Q: The target is the flagellar protein FliT from a Pseudomonadota bacterium, possibly one domain of it.
Target sequence: MMNQRVYQESQQLITQLFDLLAEFASIQKDHAACLAENRLKNLMNWRQQREQAFRRLRQVLEQVAGLAGCDEADRQRLLNDLGKILENEKQLAGLAGAQRDRLQGSLRVMRKGKQALKGYSVYQGGSPRPKYLSNKG
Starting antibody Fv, chains H: and L:, which is the first baseline: VH: EVQLLESGGGLVRPGGSLRLSCAASEFDLSRYSMVWVRQAPGKGLEWVSAISAYGGSTYYADSVKSRFTISRDNSKNTLYLQMNSLRAEDTAVYYCARSAPGLPTVLALWGRGTLVTVSS VL: QSVLTQPPSVSAAPGQKVAVSCSGSSSNIGKNVVSWYQQLPGTAPKLLIYDDKRGSSGIPDRFSGSKSGTSATLGITGLQTGDEADYYCGTEAGLSGKMVFGGGTRLTVL

The predicted pose of the binder on its target:
């Protein structure tokens, strides 16, 4: 039988977990918007905020998972909210992967240009027009 | 400008009541954990109360529990602290603060404070 | 008596460095993010540091934070007379959602 202090501490943790899940979802939404709109200027700030929020969310989640039990309604709501968080993470991973793929494509084009310039230089400057891609500032 | 402005402080007798307000400018107060912190004259900071982002769960220091009530009105973008059964030891400058996202105990934005004096 | 213990005062000359300590327990500092607040005379507190990160880009990089075990430290280098203020550490008590502050440290720049 759970004593009153342990019960109150358990309810406090469950309440915190609901609050943290709601806040984390909001951070995921803002981060996803940042990636989708290619606003890289703010990206480091959103990564930092999400990392810190996730660290605390994980701490509380681990404590709640170790509880002897929680009522069925709370358990169902927690599973639903966690499912939303996981789906949002998949979306973020997809957006981040798409950004990485665009960068890799740009690097391949730049490497082709660099090799064309090397071939031109090795070929003695009288060779065909270099296929220069972009001039980076 | 993103800011918080407290009001409603003043002089009140022991046993009396006051309601403090904290108006938020240029951000949606409902998206953040919001906190009241107080500072007695010449003393340190004391955390008083918090209300969670979105869900509205409330937390209180033991010293004010059952006497103080934190709330917010999202339509007015305003945080409140209803203080009842006031005591001399409640005399302080009361600050409203906004927590960092996902970090309810990291207080990233502070108001300028409002003075509450509880005296005979 | 504060749950988090800070020295009541520290002092150093302009240009020197100082460390402000904050001692807690495994249930607070040992588990949780530690934040540091500067309160200049007659003003509201301002977030300086949380863990090892500056609270905003406006905070000079001569302010730093660290922790080891159940203690945290605010480091200030290149002291200026404008750094004369009260400094508070804060953290969460357990995983309660409730915050605790240290008693504060008054920095004097002589």
Everything said here about binding, structures included, is read from a computed prediction of the interface, not from a measurement. Residues are counted straight along each chain. Trial 1 makes three changes: H:L103F, H:P104V and L:G97N. What do the old residues do, and what follows?

A: H:Leu103 packs against target Gln52 and H:Pro104 against target Arg56, while L:Gly97 only grazes target Gln16 and Arg56. Predicted affinity decreases sharply, so the baseline stays. The model no longer settles on a binding pose, so no new contacts can be read. One likely reason is bulk: Phe and Asn are both larger than what they replace, in loops that already fit closely.

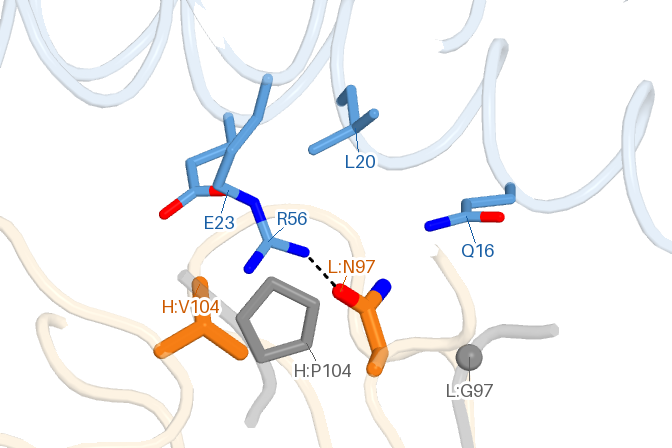
Close-up of L:G97N and H:P104V with target Gln16, Leu20, Glu23 and Arg56; the old side chains are gray, the new ones orange and the target's residues blue. These views use one predicted model apiece and draw its polar contacts as dashes; the description keeps to bonds found in a majority of the models.

Q: Trial 2 turns to the light chain with L:K31N and L:L95I. Isn't Leu to Ile a mild swap?

A: It looks mild on paper. L:Leu95 packs on target Leu13, Gln59 and Gln63, and its backbone hydrogen-bonds to target Gln16. L:Lys31 uses its backbone to reach target Gln59. Together the changes are predicted to be very harmful, and the baseline is kept. The pose is lost here too. Ile carries its branch closer to the backbone than Leu, which may suit this contact less well, but the trial cannot separate the two changes.

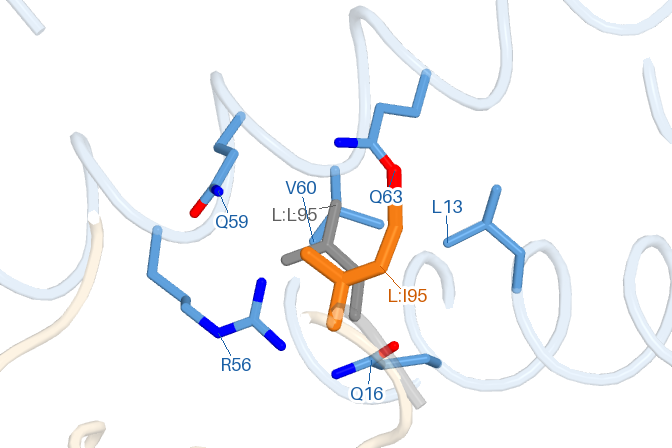
Close-up of L:L95I with target Leu13, Gln16, Arg56, Gln59, Val60 and Gln63.

Q: Trial 3 goes back to the H: loop with H:L103T and H:P104L, and adds L:S96Y. What is at stake?

A: The same packing on target Gln52 and Arg56, plus L:Ser96, a small residue at the edge of target Gln12 and Gln16. Predicted affinity falls by a large margin; the baseline is unchanged. No reliable placement comes out of the model. Tyr is much bigger than Ser and may crowd the helix, while Thr offers less greasy surface than Leu.

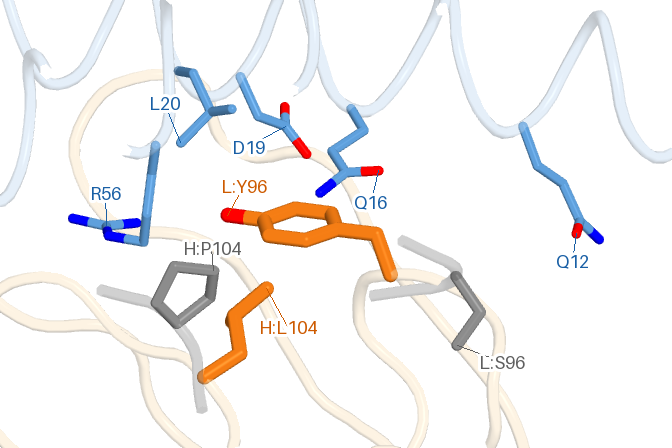
Close-up of L:S96Y and H:P104L with target Gln12, Gln16, Asp19, Leu20 and Arg56.

Q: In trial 4, L:K53R keeps a positive charge and L:S96L swaps a small polar residue for a greasy one. Do they fit?

A: Both old residues touch the target only lightly, L:Lys53 near target Gln48 and Gln52, L:Ser96 near Gln12 and Gln16. The pair is nevertheless predicted to be strongly harmful, and the baseline holds. With no trustworthy pose, the contacts don't explain the drop. Since L:K53R preserves charge, the added bulk at L:96 is the easier suspect, though unproven.

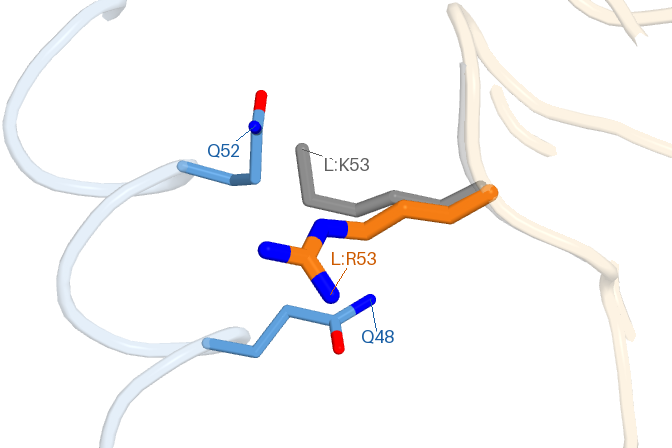
Close-up of L:K53R, laid onto the earlier design's pose, with target Gln48 and Gln52.

Q: Trial 5 combines L:N32E, L:Y50F and, once more, L:L95I. What does each position contribute beforehand?

A: L:Asn32 brushes target Gln59. L:Tyr50 hydrogen-bonds to target Gln48 and packs on Gln52. L:Leu95 makes the contacts described in trial 2. Predicted affinity drops heavily, and the baseline remains in place. The binder again has no dependable position. L:L95I is present in both failures so far at that position, which fits a preference for Leu, but the other changes could share the blame.

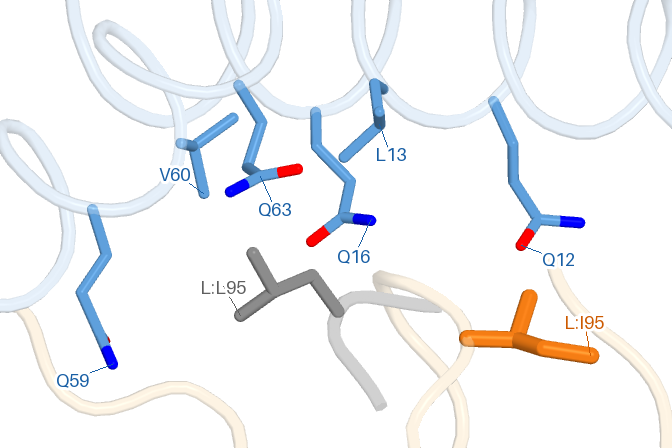
Close-up of L:L95I, laid onto the earlier design's pose, with target Gln12, Leu13, Gln16, Gln59, Val60 and Gln63.

Q: Trial 6 tries a flexible side chain there, L:L95M, together with H:G102T. What does the glycine do?

A: The backbone of H:Gly102 hydrogen-bonds to target Glu23. The two changes are predicted to be very harmful, so the baseline carries on. The modelled complex is too uncertain to show what replaces the old contacts. Glycine has no side chain, so Thr adds bulk and stiffness at a spot where the backbone itself meets the target; that may be part of the cost.

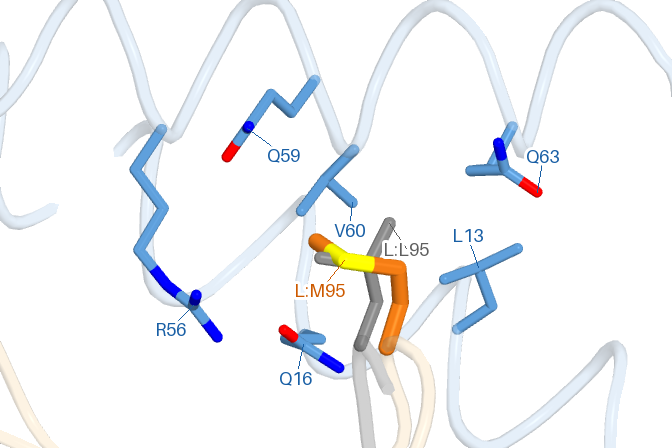
Close-up of L:L95M with target Leu13, Gln16, Arg56, Gln59, Val60 and Gln63.

Q: Trial 7 rewrites the second H: loop: H:Y54H, H:S57R and H:Y59G. Could the new Arg pay for the lost Tyr residues?

A: H:Tyr54 packs on target Ala22 and Ser26 and hydrogen-bonds to Ser26. H:Ser57 hydrogen-bonds to target Asp19, as does H:Tyr59, which also packs on Gln16. Predicted affinity decreases, though less drastically than before, and the baseline stands. H:Arg57 does gain a salt bridge with Asp19 and packs on Thr15 and Gln16. H:His54 now packs on Ala22 and Glu23, without its bond to Ser26, and H:Gly59 holds nothing steadily. The new charge pair probably doesn't make up for the lost tyrosine contacts.

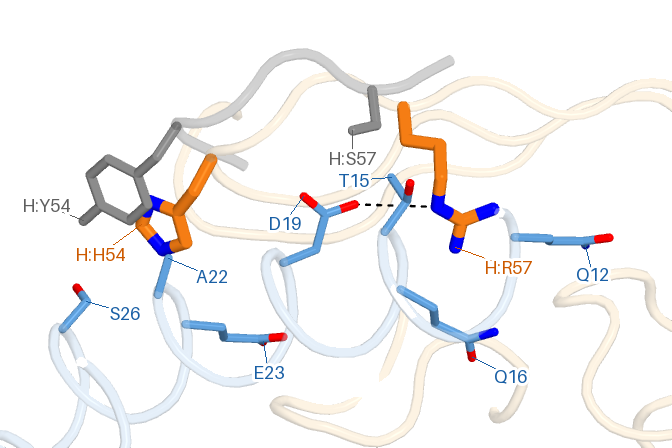
Close-up of H:Y54H and H:S57R with target Gln12, Thr15, Gln16, Asp19, Ala22, Glu23 and Ser26.

Q: Trial 8 pairs H:R31L with L:Y50K. What does H:Arg31 hold?

A: It forms a salt bridge with target Asp30 and a hydrogen bond to Ser26; L:Tyr50 contacts Gln48 and Gln52. The pair is predicted to be severely harmful, leaving the baseline as it is. No pose can be trusted. Leu cannot pair with an acid, so losing the charge opposite Asp30 is a plausible cause, with L:Y50K as a possible accomplice.

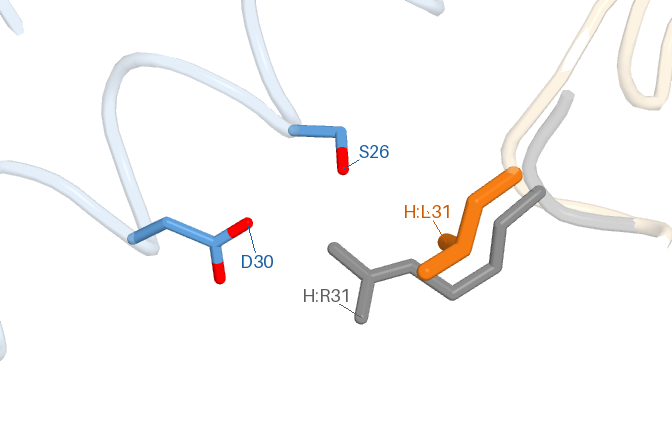
Close-up of H:R31L, laid onto the earlier design's pose, with target Ser26 and Asp30.

Q: Trial 9 has H:S52D and H:G102I. What does H:Ser52 face?

A: Target Asp19, which it packs against and hydrogen-bonds to; H:Gly102 again offers its backbone to Glu23. Predicted affinity decreases, and the baseline is retained. The new contacts are unresolved. An Asp placed beside Asp19 sets two negative charges close together, which would likely repel.

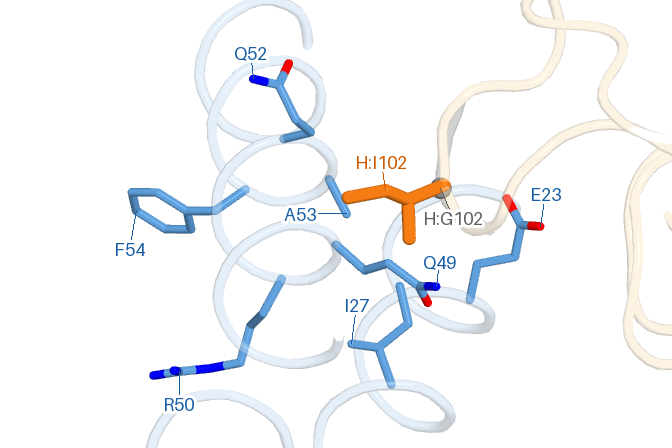
Close-up of H:G102I, laid onto the earlier design's pose, with target Glu23, Ile27, Gln49, Arg50, Gln52, Ala53 and Phe54.

Q: Trial 10 makes H:P104R, L:D51S and L:S96W. Which old contact matters most?

A: On chemistry alone, the salt bridge from L:Asp51 to target Arg55. H:Pro104 packs on Arg56, and L:Ser96 skims Gln12 and Gln16. Predicted affinity falls steeply; the baseline is not replaced. The model gives no firm pose. Ser cannot replace the lost negative charge, and H:Arg104 would bring a positive one towards Arg56, so charge is a reasonable explanation.

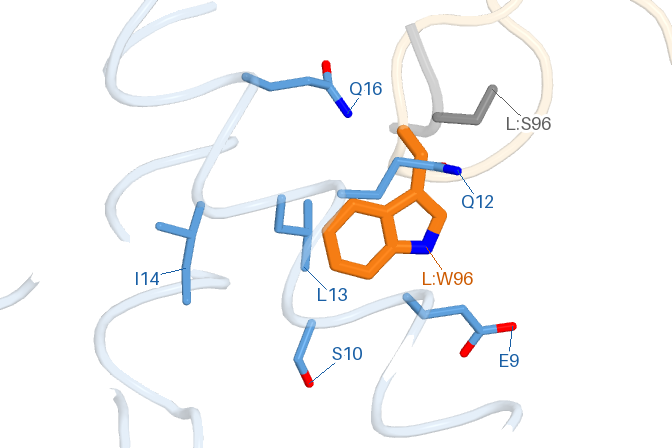
Close-up of L:S96W, laid onto the earlier design's pose, with target Glu9, Ser10, Gln12, Leu13, Ile14 and Gln16.

Q: Trial 11 changes H:P101H and L:N32I. What do these two touch?

A: H:Pro101 packs on target Gln49, and L:Asn32 lies loosely by Gln59. Together they are predicted to be helpful, so this design becomes the baseline. H:His101 now packs on target Ile27, while L:Ile32 has no lasting contact and L:Leu95 loses its packing on Leu13. These contacts don't clearly account for the gain, and neither change can claim it alone.

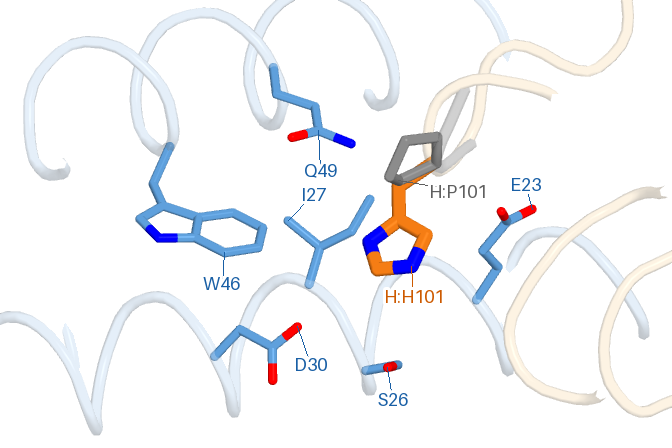
Close-up of H:P101H with target Glu23, Ser26, Ile27, Asp30, Trp46 and Gln49.

Q: On that new baseline, trial 12 tests L:K31Q and L:D51T. Does Thr do any better than Ser at L:51?

A: The old contacts are the backbone bond from L:Lys31 to target Gln59 and the salt bridge from L:Asp51 to Arg55. The changes are predicted to be greatly harmful, and the baseline from trial 11 stays. The pose is lost. Thr, like Ser, has no charge to offer Arg55, which probably matters, although L:K31Q comes along with it.

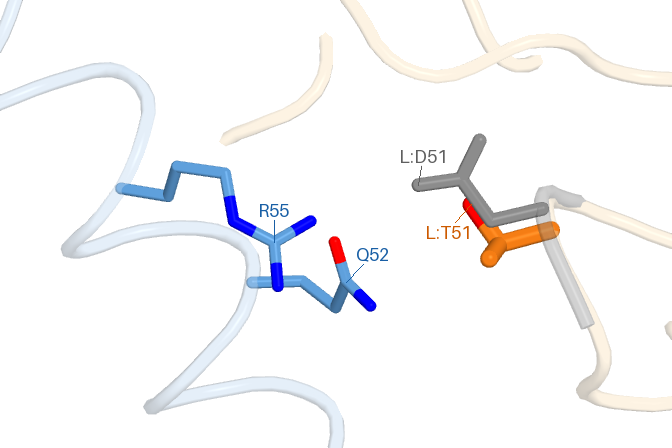
Close-up of L:D51T, laid onto the earlier design's pose, with target Gln52 and Arg55.

Q: Trial 13 is bolder: H:R31W, H:S52R and H:P104D. Can new contacts replace the old?

A: At stake are H:Arg31's bonds to target Ser26 and Asp30, H:Ser52's to Asp19, and H:Pro104's packing on Arg56. Predicted affinity decreases, and the baseline is still that of trial 11. The binder takes up a different pose. H:Trp31 packs on Asn42, Asn45, Trp46 and Gln49, H:Arg52 pairs with Glu23, and H:Asp104 pairs with Arg56 and bonds to Gln52. Many contacts, then, but H:Arg52 also sits near the like-charged Arg56, and Trp cannot restore the charge pair with Asp30; these may be the price.

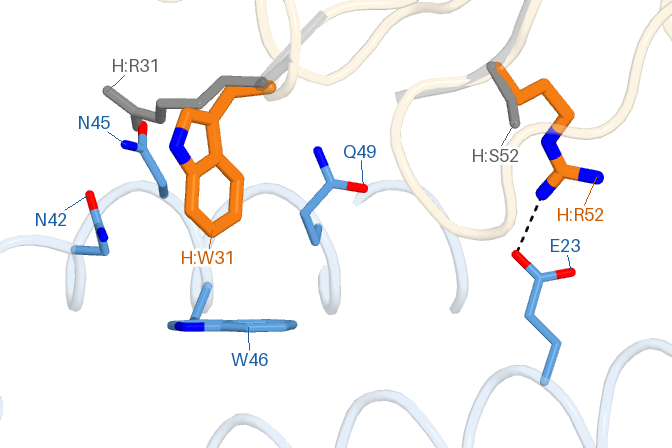
Close-up of H:R31W and H:S52R, with the old binder laid onto the new pose, and target Glu23, Asn42, Asn45, Trp46 and Gln49.

Q: Trial 14 returns H:101 to proline, H:H101P, and adds L:Y50L. Does that undo the earlier gain?

A: In this baseline H:His101 packs on target Ile27 and L:Tyr50 on Gln52. Predicted affinity increases, and the new design becomes the baseline. H:Pro101 keeps the packing on Ile27, L:Leu50 keeps that on Gln52, and H:Leu103 now also packs on Arg56. Both new side chains are nonpolar and still cover their neighbours, which may be enough here; the credit can't be divided.

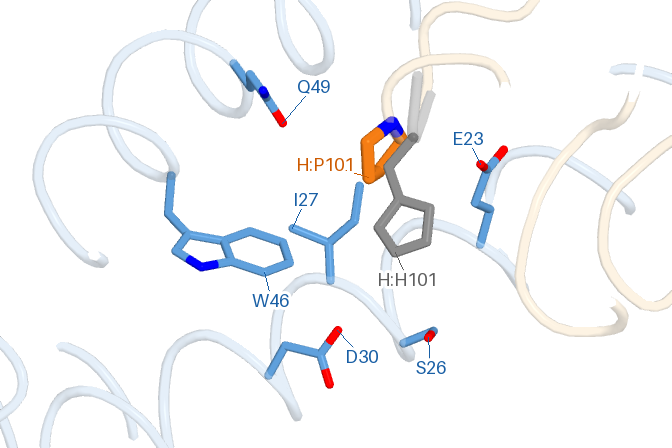
Close-up of H:H101P with target Glu23, Ser26, Ile27, Asp30, Trp46 and Gln49.

Q: Trial 15 puts asparagine back with L:I32N and adds L:V33N and L:E92Y. Isn't giving up an acid beside an arginine risky?

A: L:Glu92 does hold a salt bridge with target Arg56, while L:Ile32 and L:Val33 lie only lightly against Arg55 and Gln52. Even so, the trio is predicted to be helpful and becomes the baseline. L:Tyr92 packs on Arg56, L:Asn32 hydrogen-bonds to Arg56, and L:Asn33 bonds to Arg55 and to the backbone of Gln52. H:Pro104 shifts its packing from Arg56 to Leu20. The added polar contacts plausibly outweigh the lost salt bridge, but only as a set.

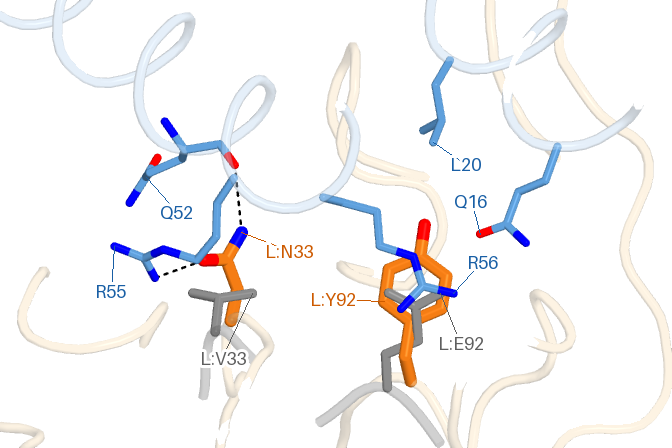
Close-up of L:E92Y and L:V33N with target Gln16, Leu20, Gln52, Arg55 and Arg56.

Q: Which design is the overall best, and how far is it from the start?

A: The design from trial 15. It differs from the start by L:Y50L, L:V33N and L:E92Y, and its predicted affinity is far higher.
Final sequences: VH: EVQLLESGGGLVRPGGSLRLSCAASEFDLSRYSMVWVRQAPGKGLEWVSAISAYGGSTYYADSVKSRFTISRDNSKNTLYLQMNSLRAEDTAVYYCARSAPGLPTVLALWGRGTLVTVSS VL: QSVLTQPPSVSAAPGQKVAVSCSGSSSNIGKNNVSWYQQLPGTAPKLLILDDKRGSSGIPDRFSGSKSGTSATLGITGLQTGDEADYYCGTYAGLSGKMVFGGGTRLTVL

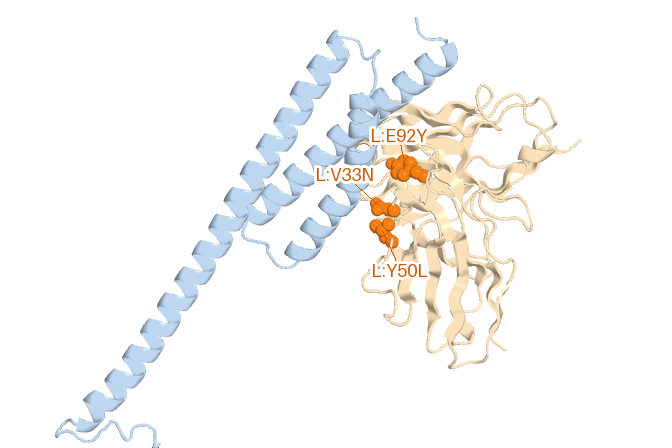
The whole final complex, with the target pale blue, the binder pale orange and the side chains that differ from the start as orange spheres.

Q: What, then, does this target want from a binder?

A: The predictions favor matching its charges. On the H: side, position 31 wants a positive residue for Asp30: Leu and Trp both come with losses. H:52 suits a small polar residue beside Asp19, since Asp and Arg each appear in weaker designs. H:Tyr54 and H:Tyr59 are worth keeping, and H:Gly102 should probably stay glycine. H:Leu103 and H:Pro104 have no successful replacement, while H:101 accepts Pro or His.

On the L: side, position 51 wants an acid for Arg55. L:95 favors Leu over Ile or Met, and L:96 favors small Ser over Tyr, Leu or Trp. Leu works at L:50, Asn at L:32 and L:33, and Tyr at L:92 against Arg56. Avoid bulk in the tight loops, acids facing Asp19 and positive charges near Arg56. Most changes are tested in company, so these are leanings, not rules.